The surface that the binder covered on its target, a transposase IS200-like domain-containing protein from Eubacteriales, was built around the exposed face of a β-sheet, with aromatic and histidine side chains at its centre. Basic residues from neighbouring loops and a helix lay around this face. Enzymes of this family cut and rejoin single-stranded DNA. The binder was a minibinder of 68 residues. Structures and outcomes alike were computed, not measured: the effect of each sequence change was inferred from how a structure prediction model judged the resulting interface.

The target sequence was: MQLPKRKSTRLKDYDYSTPGAYFVTICTQNRKCILSDIVGEGLCALPQNNLTPTGKEIEKSIQYINDNDSGIVIDKYVIMPNHIHLIVVLDDSGGRGSPPLQNIIGQLKSYTTRKFGQILWQRSFYDHIIRGEKDYQKIWEYIDTNPLQWELDCFYNNETPM

The starting binder sequence was: SEERRRRIRELIEEYRRHEARFAALAEKYASGGDKSGRDIVLMGLSKAMAMNAGEEIEDLEALLAAEQ

Backbone model:
């Protein structure tokens, strides 16, 4: 059996308050490495990903959403120097619809922008509707198992931390 | 001034190279049939990075138009 076909990344008329799971990636403005520091040591050291104060505020905002917004769960996330990945799960709790995905991401971005008094994020974000349990598990496991192996030099070496 | 406009055009070209590179990476990770979690995540990151570069180009083009 062929695995579920990957859905196109953005549908013009899709209702992003629809119950389901969404994979989201957001970069900092101009890919600035302001969210964490990756530190490598010696011959056999694996890189360590240490959150900055800015990165820690993002983590607090994620926890606030999980603690205070029924019907919304950010089930998995990783905070990298110049981007974040999220799995956002919307359900149909209480007979009320969830806020649209765009509003949830906006809340996350606004919290950190207000805290630091400057725009931190790219205007848009990438999203991918997770259509099947298999894809959900694949994404979750990759994020959980240390994505530092994903060619970090290609993505973040174009910008230096502020 | 003409020197400032030249520098803006140089930045636009740099971001176009970044955008093209990230778009090519997105296609690399999107190709094929059954995708690993790594492929899905790196495709998403590549697309987000291309969108980011595109936003910088839009801002620089608006600045260049205002300078003329």
């Amino acid at each position: 059996m062929q695995l579920p076909k990957r859905k196109s990344t953005r549908l013009k008329d899709y209702d992003y308050s629809t119950p389901g799971a969404y994979f989201v990636t957001i970069c900092t403005q101009n890919r600035k490495c302001i969210l964490s520091d990756i530190v490598g040591e010696g011959l056999c050291a694996l890189p360590q990903n240490n959150l900055t104060p800015t990165g820690k505020e993002i983590e607090k905002s994620i926890q606030y959403i999980n603690d205070n917004d029924s019907g919304i769960v950010i089930d998995k996330y990783v905070i990298m120097p110049n981007h974040i990945h999220l799995i956002v799960v919307l359900d149909d709790s209480g007979g009320r619809g969830s806020p649209p995905l765009q509003n949830i991401i906006g809340q996350l971005k606004s919290y950190t922008t207000r805290k630091f008094g400057q725009i931190l994020w790219q205007r848009s974000f990438y999203d991918h509707i997770i259509r099947g349990e298999k894809d959900y598990q694949k994404i979750w496991e990759y994020i959980d198992t240390n994505p530092l192996q994903w060619e970090l030099d290609c993505f973040y070496n174009n910008e230096t931390p502020m | 001034s003409e020197e400032r406009r030249r520098r803006i055009r140089e930045l636009i070209e740099e971001y176009r190279r970044h955008e093209a590179r990230f778009a090519a990476l997105a296609e690399k990770y999107a190709s094929g049939g059954d995708k690993s979690g790594r492929d899905i995540v790196l495709m998403g990151l590549s697309k987000a990075m291309a969108m980011n570069a595109g936003e910088e180009i839009e801002d620089l083009e608006a600045l260049l138009a205002a300078e003329q």

In the starting model, helix 2 of the binder supplied most of the interface. Its V41 lay against the target's F23, H85 and Y142, L45 against H83, H85 and F155, and M49 against C27, R31 and F155. Further along, M51 met the target's F125 and Y126, while the acidic residues E55, E58 and D59 engaged R123. Helix 1 contributed Y15 and H18, near the target's N30 and R31, and the loop between the helices placed D34 beside K134 and K138. Each mutant below was compared with the parent sequence, meaning the best design up to that point.

The first mutant carried two substitutions in helix 2, L42F and L45Y. Flagging L42F with L45Y — probably looser than the parent sequence. L42 had made only slight contact with the target's Y142, whereas F42 lay against W150, D153 and C154. Y45 kept H83 and gained W150 and C154, but gave up H85 and F155. The binder's F22 and L25 also lost F155. The larger rings may have drawn the helix towards a different patch at the expense of the original one. The parent sequence was retained.

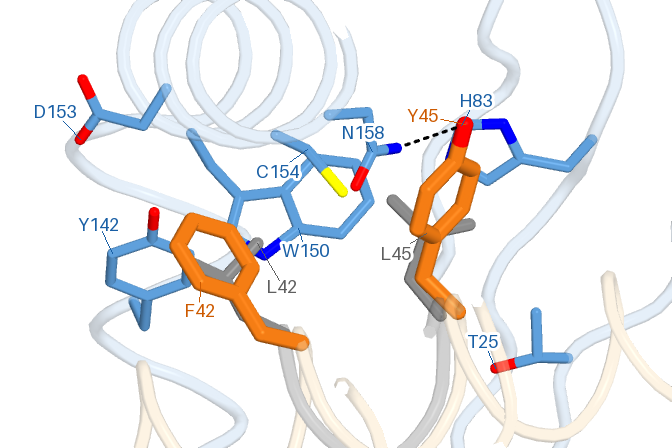
Close-up of L42F and L45Y near the target's H83, Y142, W150, D153 and C154, with the old side chains in gray, the new ones in orange and the target's residues in blue. Each close-up shows one of several predicted models, with close polar atoms joined by dashes; the text counts only contacts that most of the models share.

The next mutant combined V41H and L45Q. For the V41H and L45Q variant, the interface with the target was predicted to be far worse. V41 had rested on the target's F23, H85 and Y142, and L45 on H83, H85 and F155; the model could not place either replacement reliably. Both substitutions put polar groups where aliphatic ones had been, which plausibly weakened the packing. The parent sequence stood.

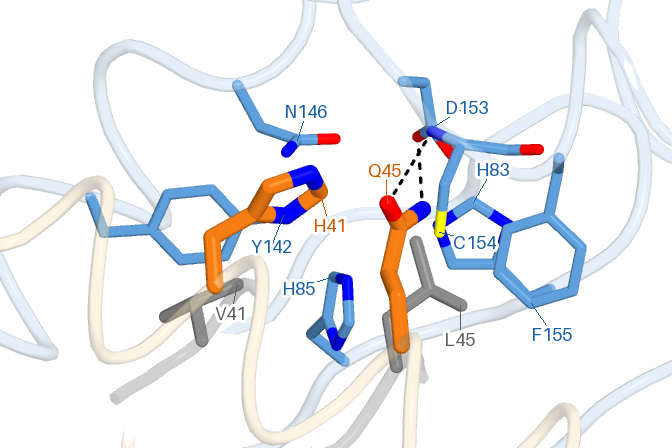
Close-up of V41H and L45Q near the target's H83, H85, Y142 and F155.

K28W, in helix 1, was then paired with R38I, at the start of helix 2. For the K28W and R38I variant, binding to the target probably deteriorated greatly. K28 had made no steady contact with the target. R38 had lain along Y142 and formed a salt bridge with the target's E151. The mutant's contacts could not be assigned with confidence, but isoleucine has no charge with which to answer E151, a likely part of the loss. The pair was not adopted.

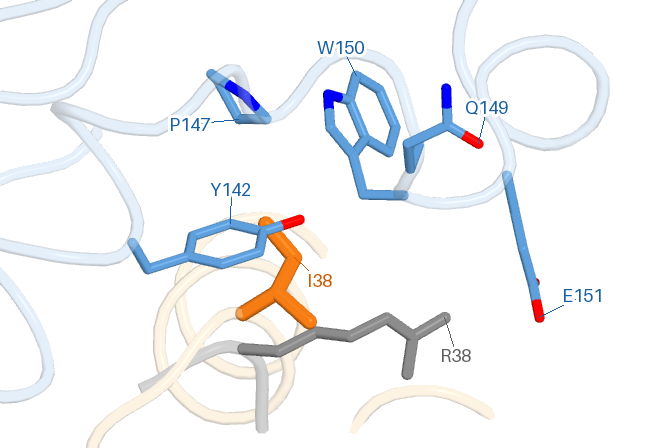
Close-up of R38I, with the variant laid onto the earlier design's pose, near the target's Y142, W150 and E151.

R38M and E56M followed, at opposite ends of helix 2. With R38M and E56M in place, predicted binding fell steeply. M38 still touched Y142 and added I139, but the salt bridge to the target's E151 was gone. E56, whose side chain had hydrogen-bonded to the backbone of N30, was replaced by a methionine without a steady contact. The whole binder also moved: D34 and K35 lost their links to K138, and the binder's E14 came close to the target's E159, another acid. L25 exchanged F155 for C154, and the backbone of V41 gained a hydrogen bond to Y126. Removing two charged side chains probably cost the pose some of its anchoring, though the two effects could not be separated. The parent sequence was kept.

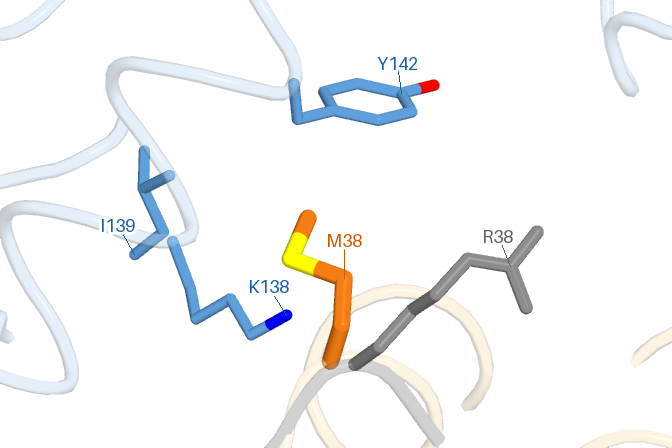
Close-up of R38M, with the old binder laid onto the new pose, near the target's K138, I139 and Y142.

M51E and E55D were introduced together, one helical turn apart. Flagging M51E with E55D — probably far looser than the parent sequence. M51 had sat against the target's F125 and Y126. E55 had hydrogen-bonded to S124 and to the backbone of R123 and S124, and had also touched Q122. No reliable placement was obtained for either new side chain. A charge facing two aromatic rings was probably unfavourable, although the shorter acid at position 55 may have contributed. Neither change was carried forward.

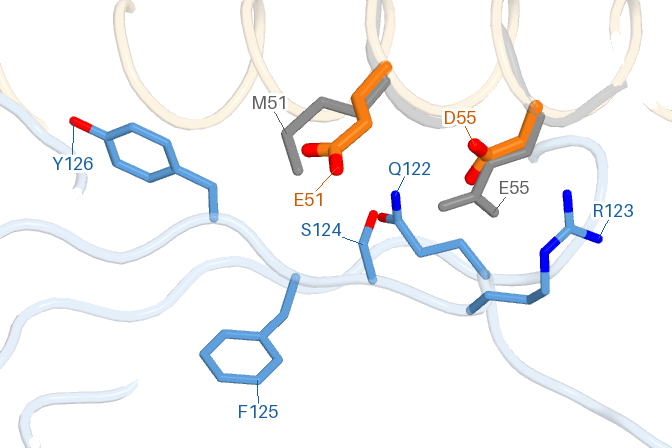
Close-up of M51E and E55D, with the variant laid onto the earlier design's pose, near the target's Q122, R123, S124, F125 and Y126.

In the next mutant L45Q returned, this time with N52M. For the L45Q and N52M variant, the interface with the target was predicted to be far worse. L45 had covered H83, H85 and F155, and the side chain of N52 had hydrogen-bonded to the backbone of the target's T28 and N30 while touching Q122. The new contacts could not be resolved. The amide at position 45 was again probably a poor substitute for an aliphatic side chain, but the share due to N52M remained unknown. The parent sequence was unchanged.

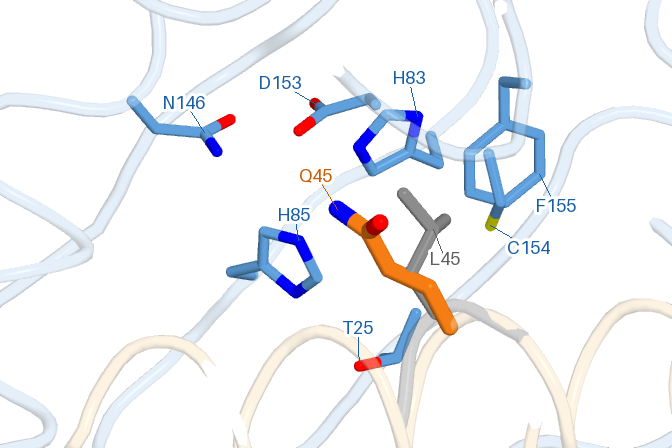
Close-up of L45Q near the target's H83, H85, C154 and F155.

G37W and M49W placed two tryptophans in helix 2. For the G37W and M49W variant, binding to the target probably deteriorated greatly. G37 had come only lightly against the target's K138, I139 and Y142, and M49 had fitted against C27, R31 and F155. The model gave no dependable position for either indole. Their bulk was perhaps too great for these close approaches. The substitutions were dropped.

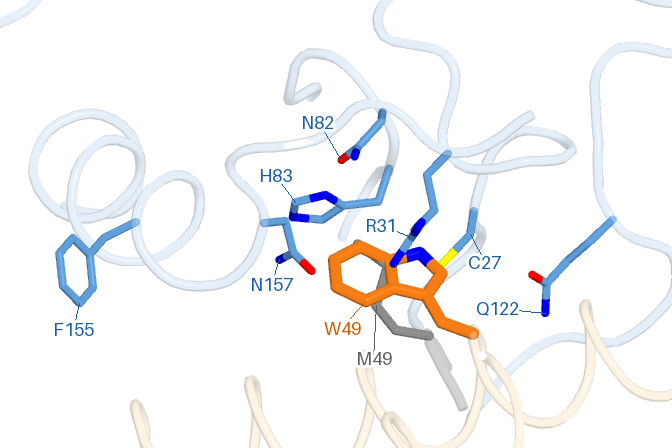
Close-up of M49W near the target's C27, R31, H83, Q122 and F155.

L45N was then combined with E56D. With L45N and E56D in place, predicted binding fell steeply. The parent's L45 had covered H83, H85 and F155, and its E56 had reached the backbone of the target's N30. Neither replacement was placed with confidence. Asparagine is both smaller and more polar than leucine, which probably reduced the packing at position 45, although E56D may also have played a part. The parent sequence remained in use.

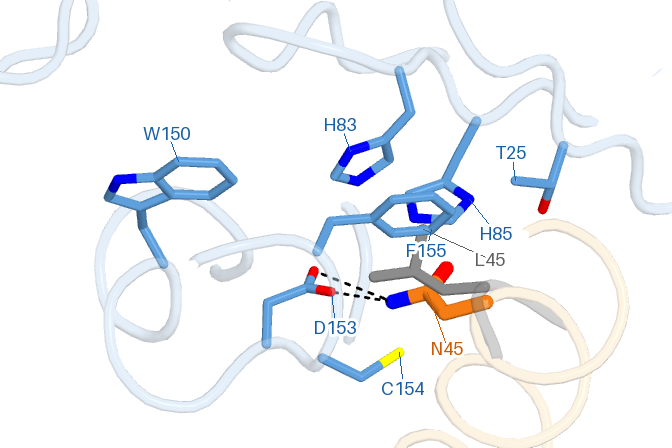
Close-up of L45N near the target's H83, H85, W150, C154 and F155.

V41F and L45I kept both positions hydrophobic. Flagging V41F with L45I — probably far looser than the parent sequence. V41 had contacted F23, H85 and Y142, and L45 had contacted H83, H85 and F155, but the mutant's own contacts were too uncertain to read. Polarity could not account for this result. The size of phenylalanine at position 41 was one possible cause, and the changed shape at position 45 another. The pair was not retained.

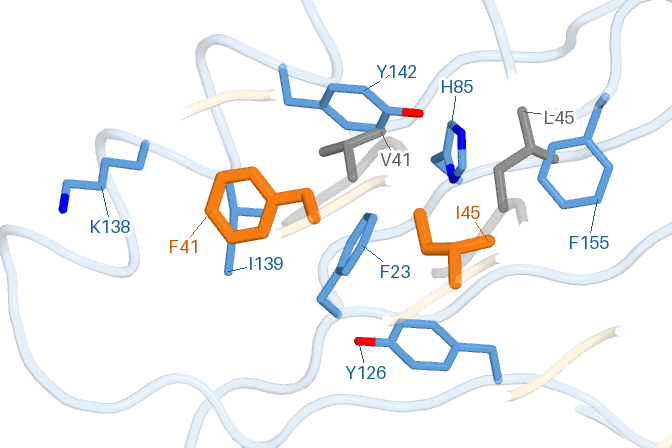
Close-up of V41F and L45I near the target's F23, H85, I139, Y142 and F155.

A48E and A53R replaced two small residues with long, charged ones. For the A48E and A53R variant, the interface with the target was predicted to be far worse. A48 had rested on the target's T25, with its backbone hydrogen-bonded to Q122, while A53 had only grazed R31. Neither new side chain could be positioned reliably. There was probably little room for glutamate at so close a contact as that of A48, though A53R was not tested apart from it. The parent sequence was kept.

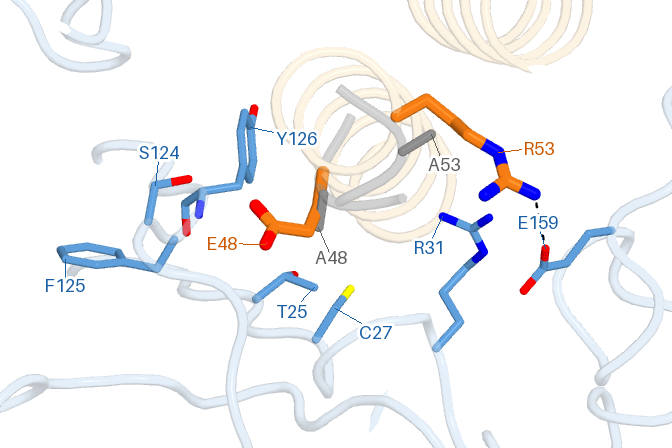
Close-up of A48E and A53R near the target's T25, C27, R31, F125 and Y126.

L42Q and M43R exchanged two neighbouring hydrophobic residues for polar ones. For the L42Q and M43R variant, binding to the target probably persisted unchanged. Q42 hydrogen-bonded to the target's Y142 and lay against Q149, while R43, like M43, made only slight contact with Y126. Elsewhere L25 lost F155, D34 lost its salt bridge with K138, and L45 lost H85. The new polar contacts may have offset these losses. With no predicted gain, the parent sequence was retained.

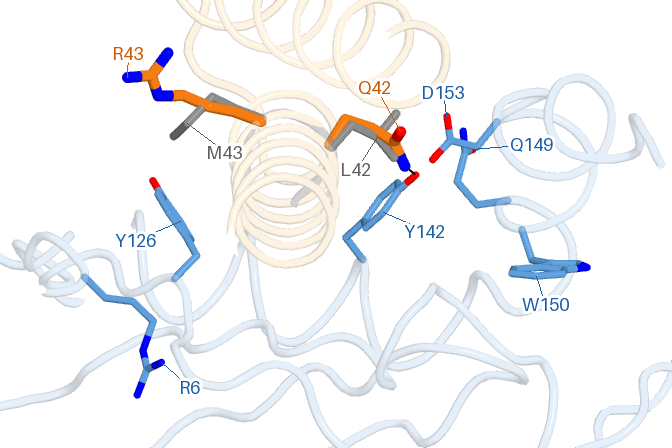
Close-up of L42Q and M43R near the target's Y126, Y142, Q149 and W150.

L42I was next paired with N52A. With L42I and N52A in place, predicted binding rose. I42 made faint contact with L152 and F155 in place of Y142. A52 still touched the target's Q122 but could no longer hydrogen-bond through its side chain to the backbone of T28 and N30. F22 gained C154, whereas L45 lost H85 and E56 lost its packing against N30. The contacts did not explain the improvement, and it could not be assigned to either substitution. Both were carried forward in the new parent sequence.

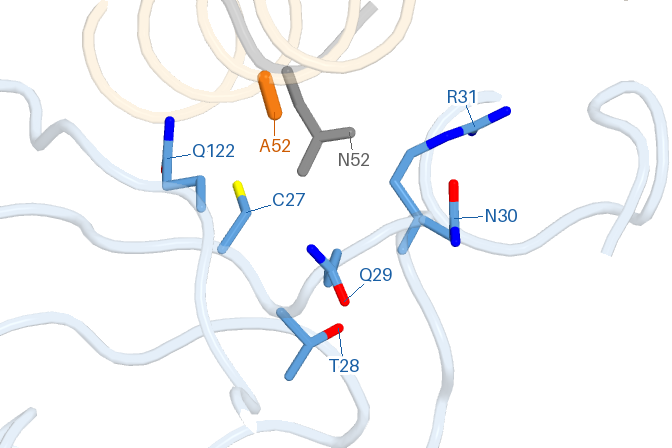
Close-up of N52A near the target's T28, N30, R31 and Q122.

To this parent were added L11S, in helix 1, and K35P, in the loop between the helices. Flagging L11S with K35P — probably tighter than the parent sequence. L11 had made no steady contact, whereas S11 lay against the target's P161. P35 preserved the backbone hydrogen bond to K138 that K35 had made. H18 now hydrogen-bonded to R31, and I40 reached F23. Proline's rigidity may have suited a loop position that worked through its backbone, although L11S could equally have been responsible. Both substitutions entered the new parent sequence.

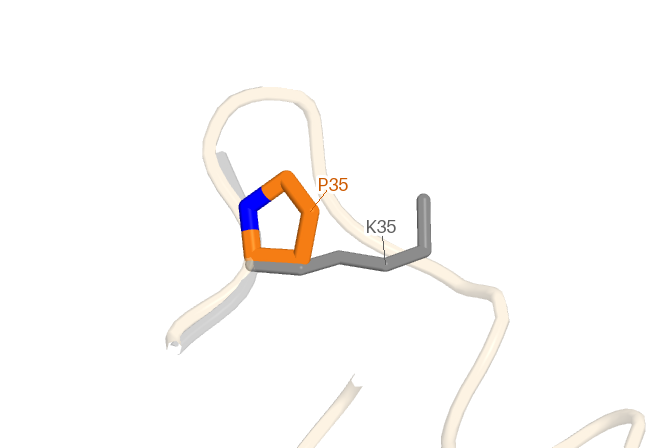
Close-up of K35P in the binder's loop, where no target residue was close enough to be drawn.

V41H was then tried again, now with M49V. For the V41H and M49V variant, the interface with the target was predicted to be far worse. In the parent, V41 had met F23, H85 and Y142, and M49 had met C27, R31 and F155. The contacts of the new residues could not be determined. A polar ring was probably ill suited to the place of V41, while the shorter valine at position 49 may have left contacts unfilled. The parent sequence stood.

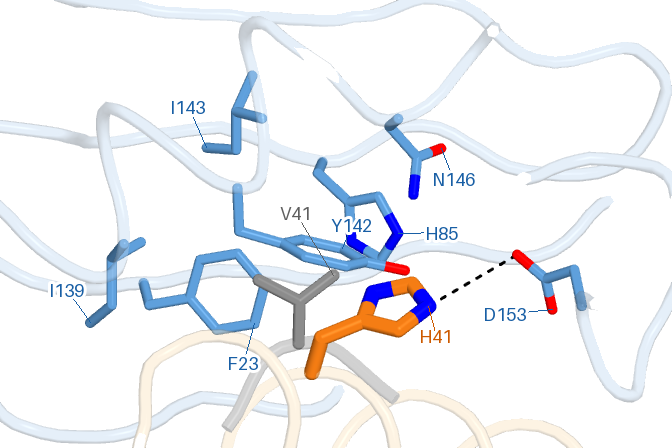
Close-up of V41H near the target's F23, H85, I139 and Y142.

Y15R and H18Q altered the part of helix 1 that faced the target's N30 and R31. For the Y15R and H18Q variant, binding to the target probably improved. Y15 had hydrogen-bonded to N30 and lain against P161; R15 instead came near R31, a residue of like charge. Q18 preserved the hydrogen bond that H18 had made to R31. M51 gained Y126, A52 gained R31 and E56 gained N30, while F22 lost R31 and C154 and I40 lost F23. The proximity of two arginines would not be expected to help, so the contacts left the gain largely unexplained. Both substitutions were carried forward.

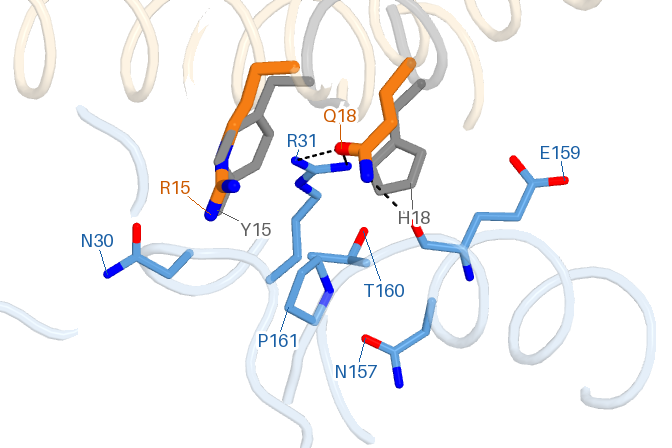
Close-up of Y15R and H18Q near the target's N30, R31, E159 and P161.

R38K was joined with I42Q in the following mutant. With R38K and I42Q in place, predicted binding stayed level. K38 kept the contact with the target's Y142 that R38 had made in this parent. I42 had scarcely met Y142, whereas Q42 lay against W150. M43 lost its contact with Y126. Retention of the positive charge at position 38 may have helped to preserve the interface. The parent sequence was not replaced.

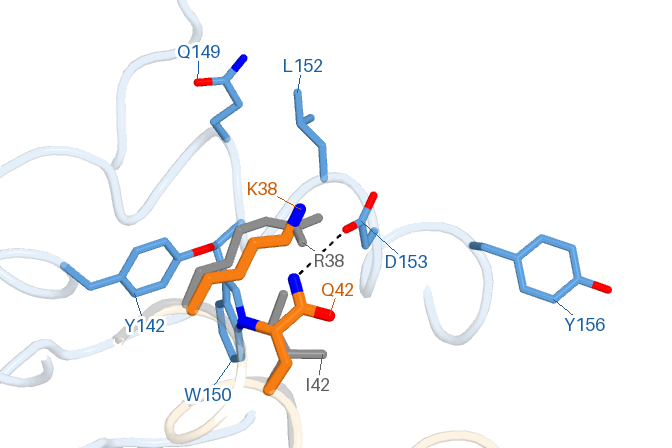
Close-up of R38K and I42Q near the target's Y142, Q149, W150 and L152.

R15Q and Q18A revisited helix 1. Flagging R15Q with Q18A — probably indistinguishable from the parent sequence. Q15 hydrogen-bonded to the target's N30 and R31, which removed the approach of like charges, but A18 was left with only a slight contact to R31. F22 gained R31 and M49 gained F155; against this, M43 lost Y126, A52 lost R31, and E56 lost a salt bridge with R31. The hydrogen bonds gained at position 15 may have been balanced by the polar contacts lost elsewhere. The parent sequence was retained.

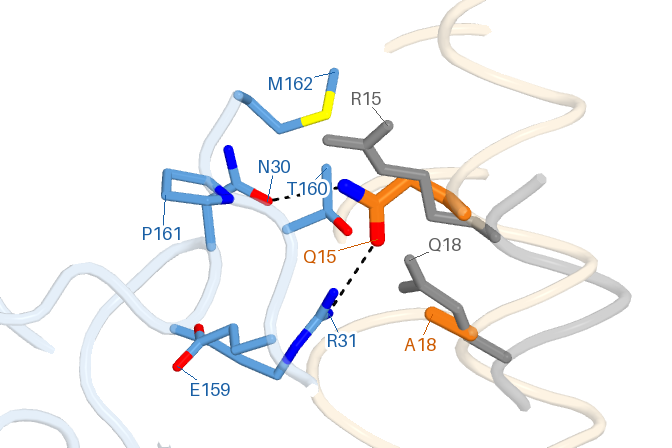
Close-up of R15Q and Q18A near the target's N30, R31, E159 and P161.

G37Y and V41Y set two tyrosines one turn apart in helix 2. For the G37Y and V41Y variant, the interface with the target was predicted to be worse. Y37 lay against K138 and Y142. Y41 kept F23, H85 and Y142 and added a hydrogen bond to H85. Q18 gained a hydrogen bond to the backbone of N158, and M49 gained F155. The additional contacts did not account for the decline; the strain of fitting two large side chains was a possible cause. Neither tyrosine was adopted.

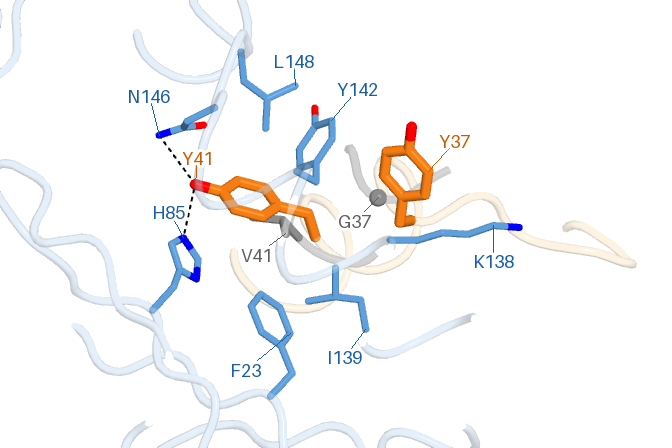
Close-up of G37Y and V41Y near the target's F23, H85, K138 and Y142.

A52L and D59F were introduced near the end of helix 2. For the A52L and D59F variant, binding to the target probably deteriorated greatly. A52 had touched R31 and Q122, and D59 had formed a salt bridge with the target's R123. Neither replacement was placed with confidence. Phenylalanine could not have maintained a salt bridge, although the added bulk at position 52 may also have mattered. The parent sequence was unchanged.

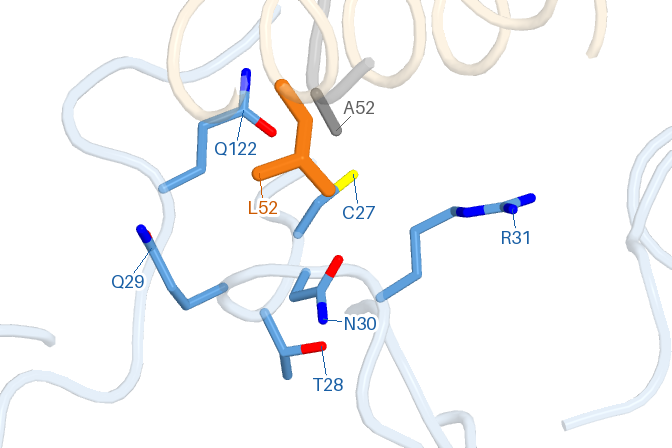
Close-up of A52L near the target's N30, R31 and Q122.

The best design overall was therefore the parent sequence that had incorporated L42I, N52A, L11S, K35P, Y15R and H18Q. Its binding was predicted to be far better than that of the starting design, and its interface was modelled with confidence.

The final binder sequence was: SEERRRRIRESIEERRRQEARFAALAEKYASGGDPSGRDIVIMGLSKAMAMAAGEEIEDLEALLAAEQ

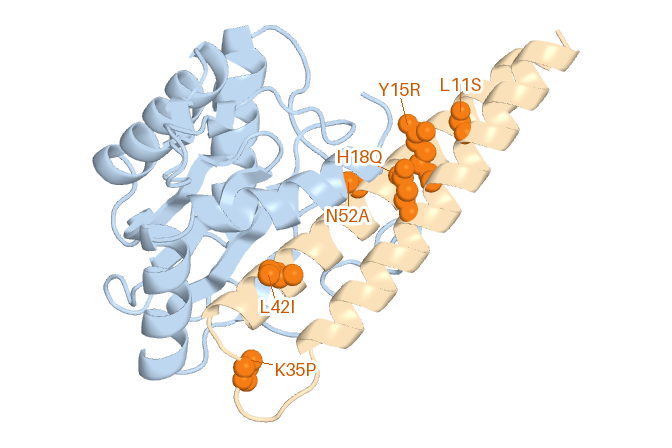
The whole final complex, with the target in pale blue, the binder in pale orange and the side chains that differed from the start shown as orange spheres.

Taken together, the predictions favoured a binder whose second helix met the target's sheet with compact, well-fitted hydrophobic side chains. Valine at position 41, against F23, H85 and Y142, was not improved by histidine, phenylalanine or tyrosine. Leucine at position 45, against H83 and H85, was not improved by tyrosine, glutamine, asparagine or isoleucine. M49 and M51 also appeared worth keeping, and positions 37 and 48 seemed to call for small residues. At position 52 alanine accompanied a gain, whereas methionine and leucine accompanied large losses. Around this core the target's basic residues favoured acids: D34 for K134 and K138, E55, E58 and D59 for R123, and E56 for R31 and the neighbouring N30. Position 38 appeared to need a positive charge, which lysine supplied about as well as arginine. Positions 15, 18 and 42 were more tolerant, and the loop at position 35 accepted proline while its backbone still bonded to K138. The changes to avoid were polar groups at positions 41 and 45, bulk at positions 37 and 52, and the loss of charge at the rim. Because every substitution was tested in a pair, each of these preferences remained provisional.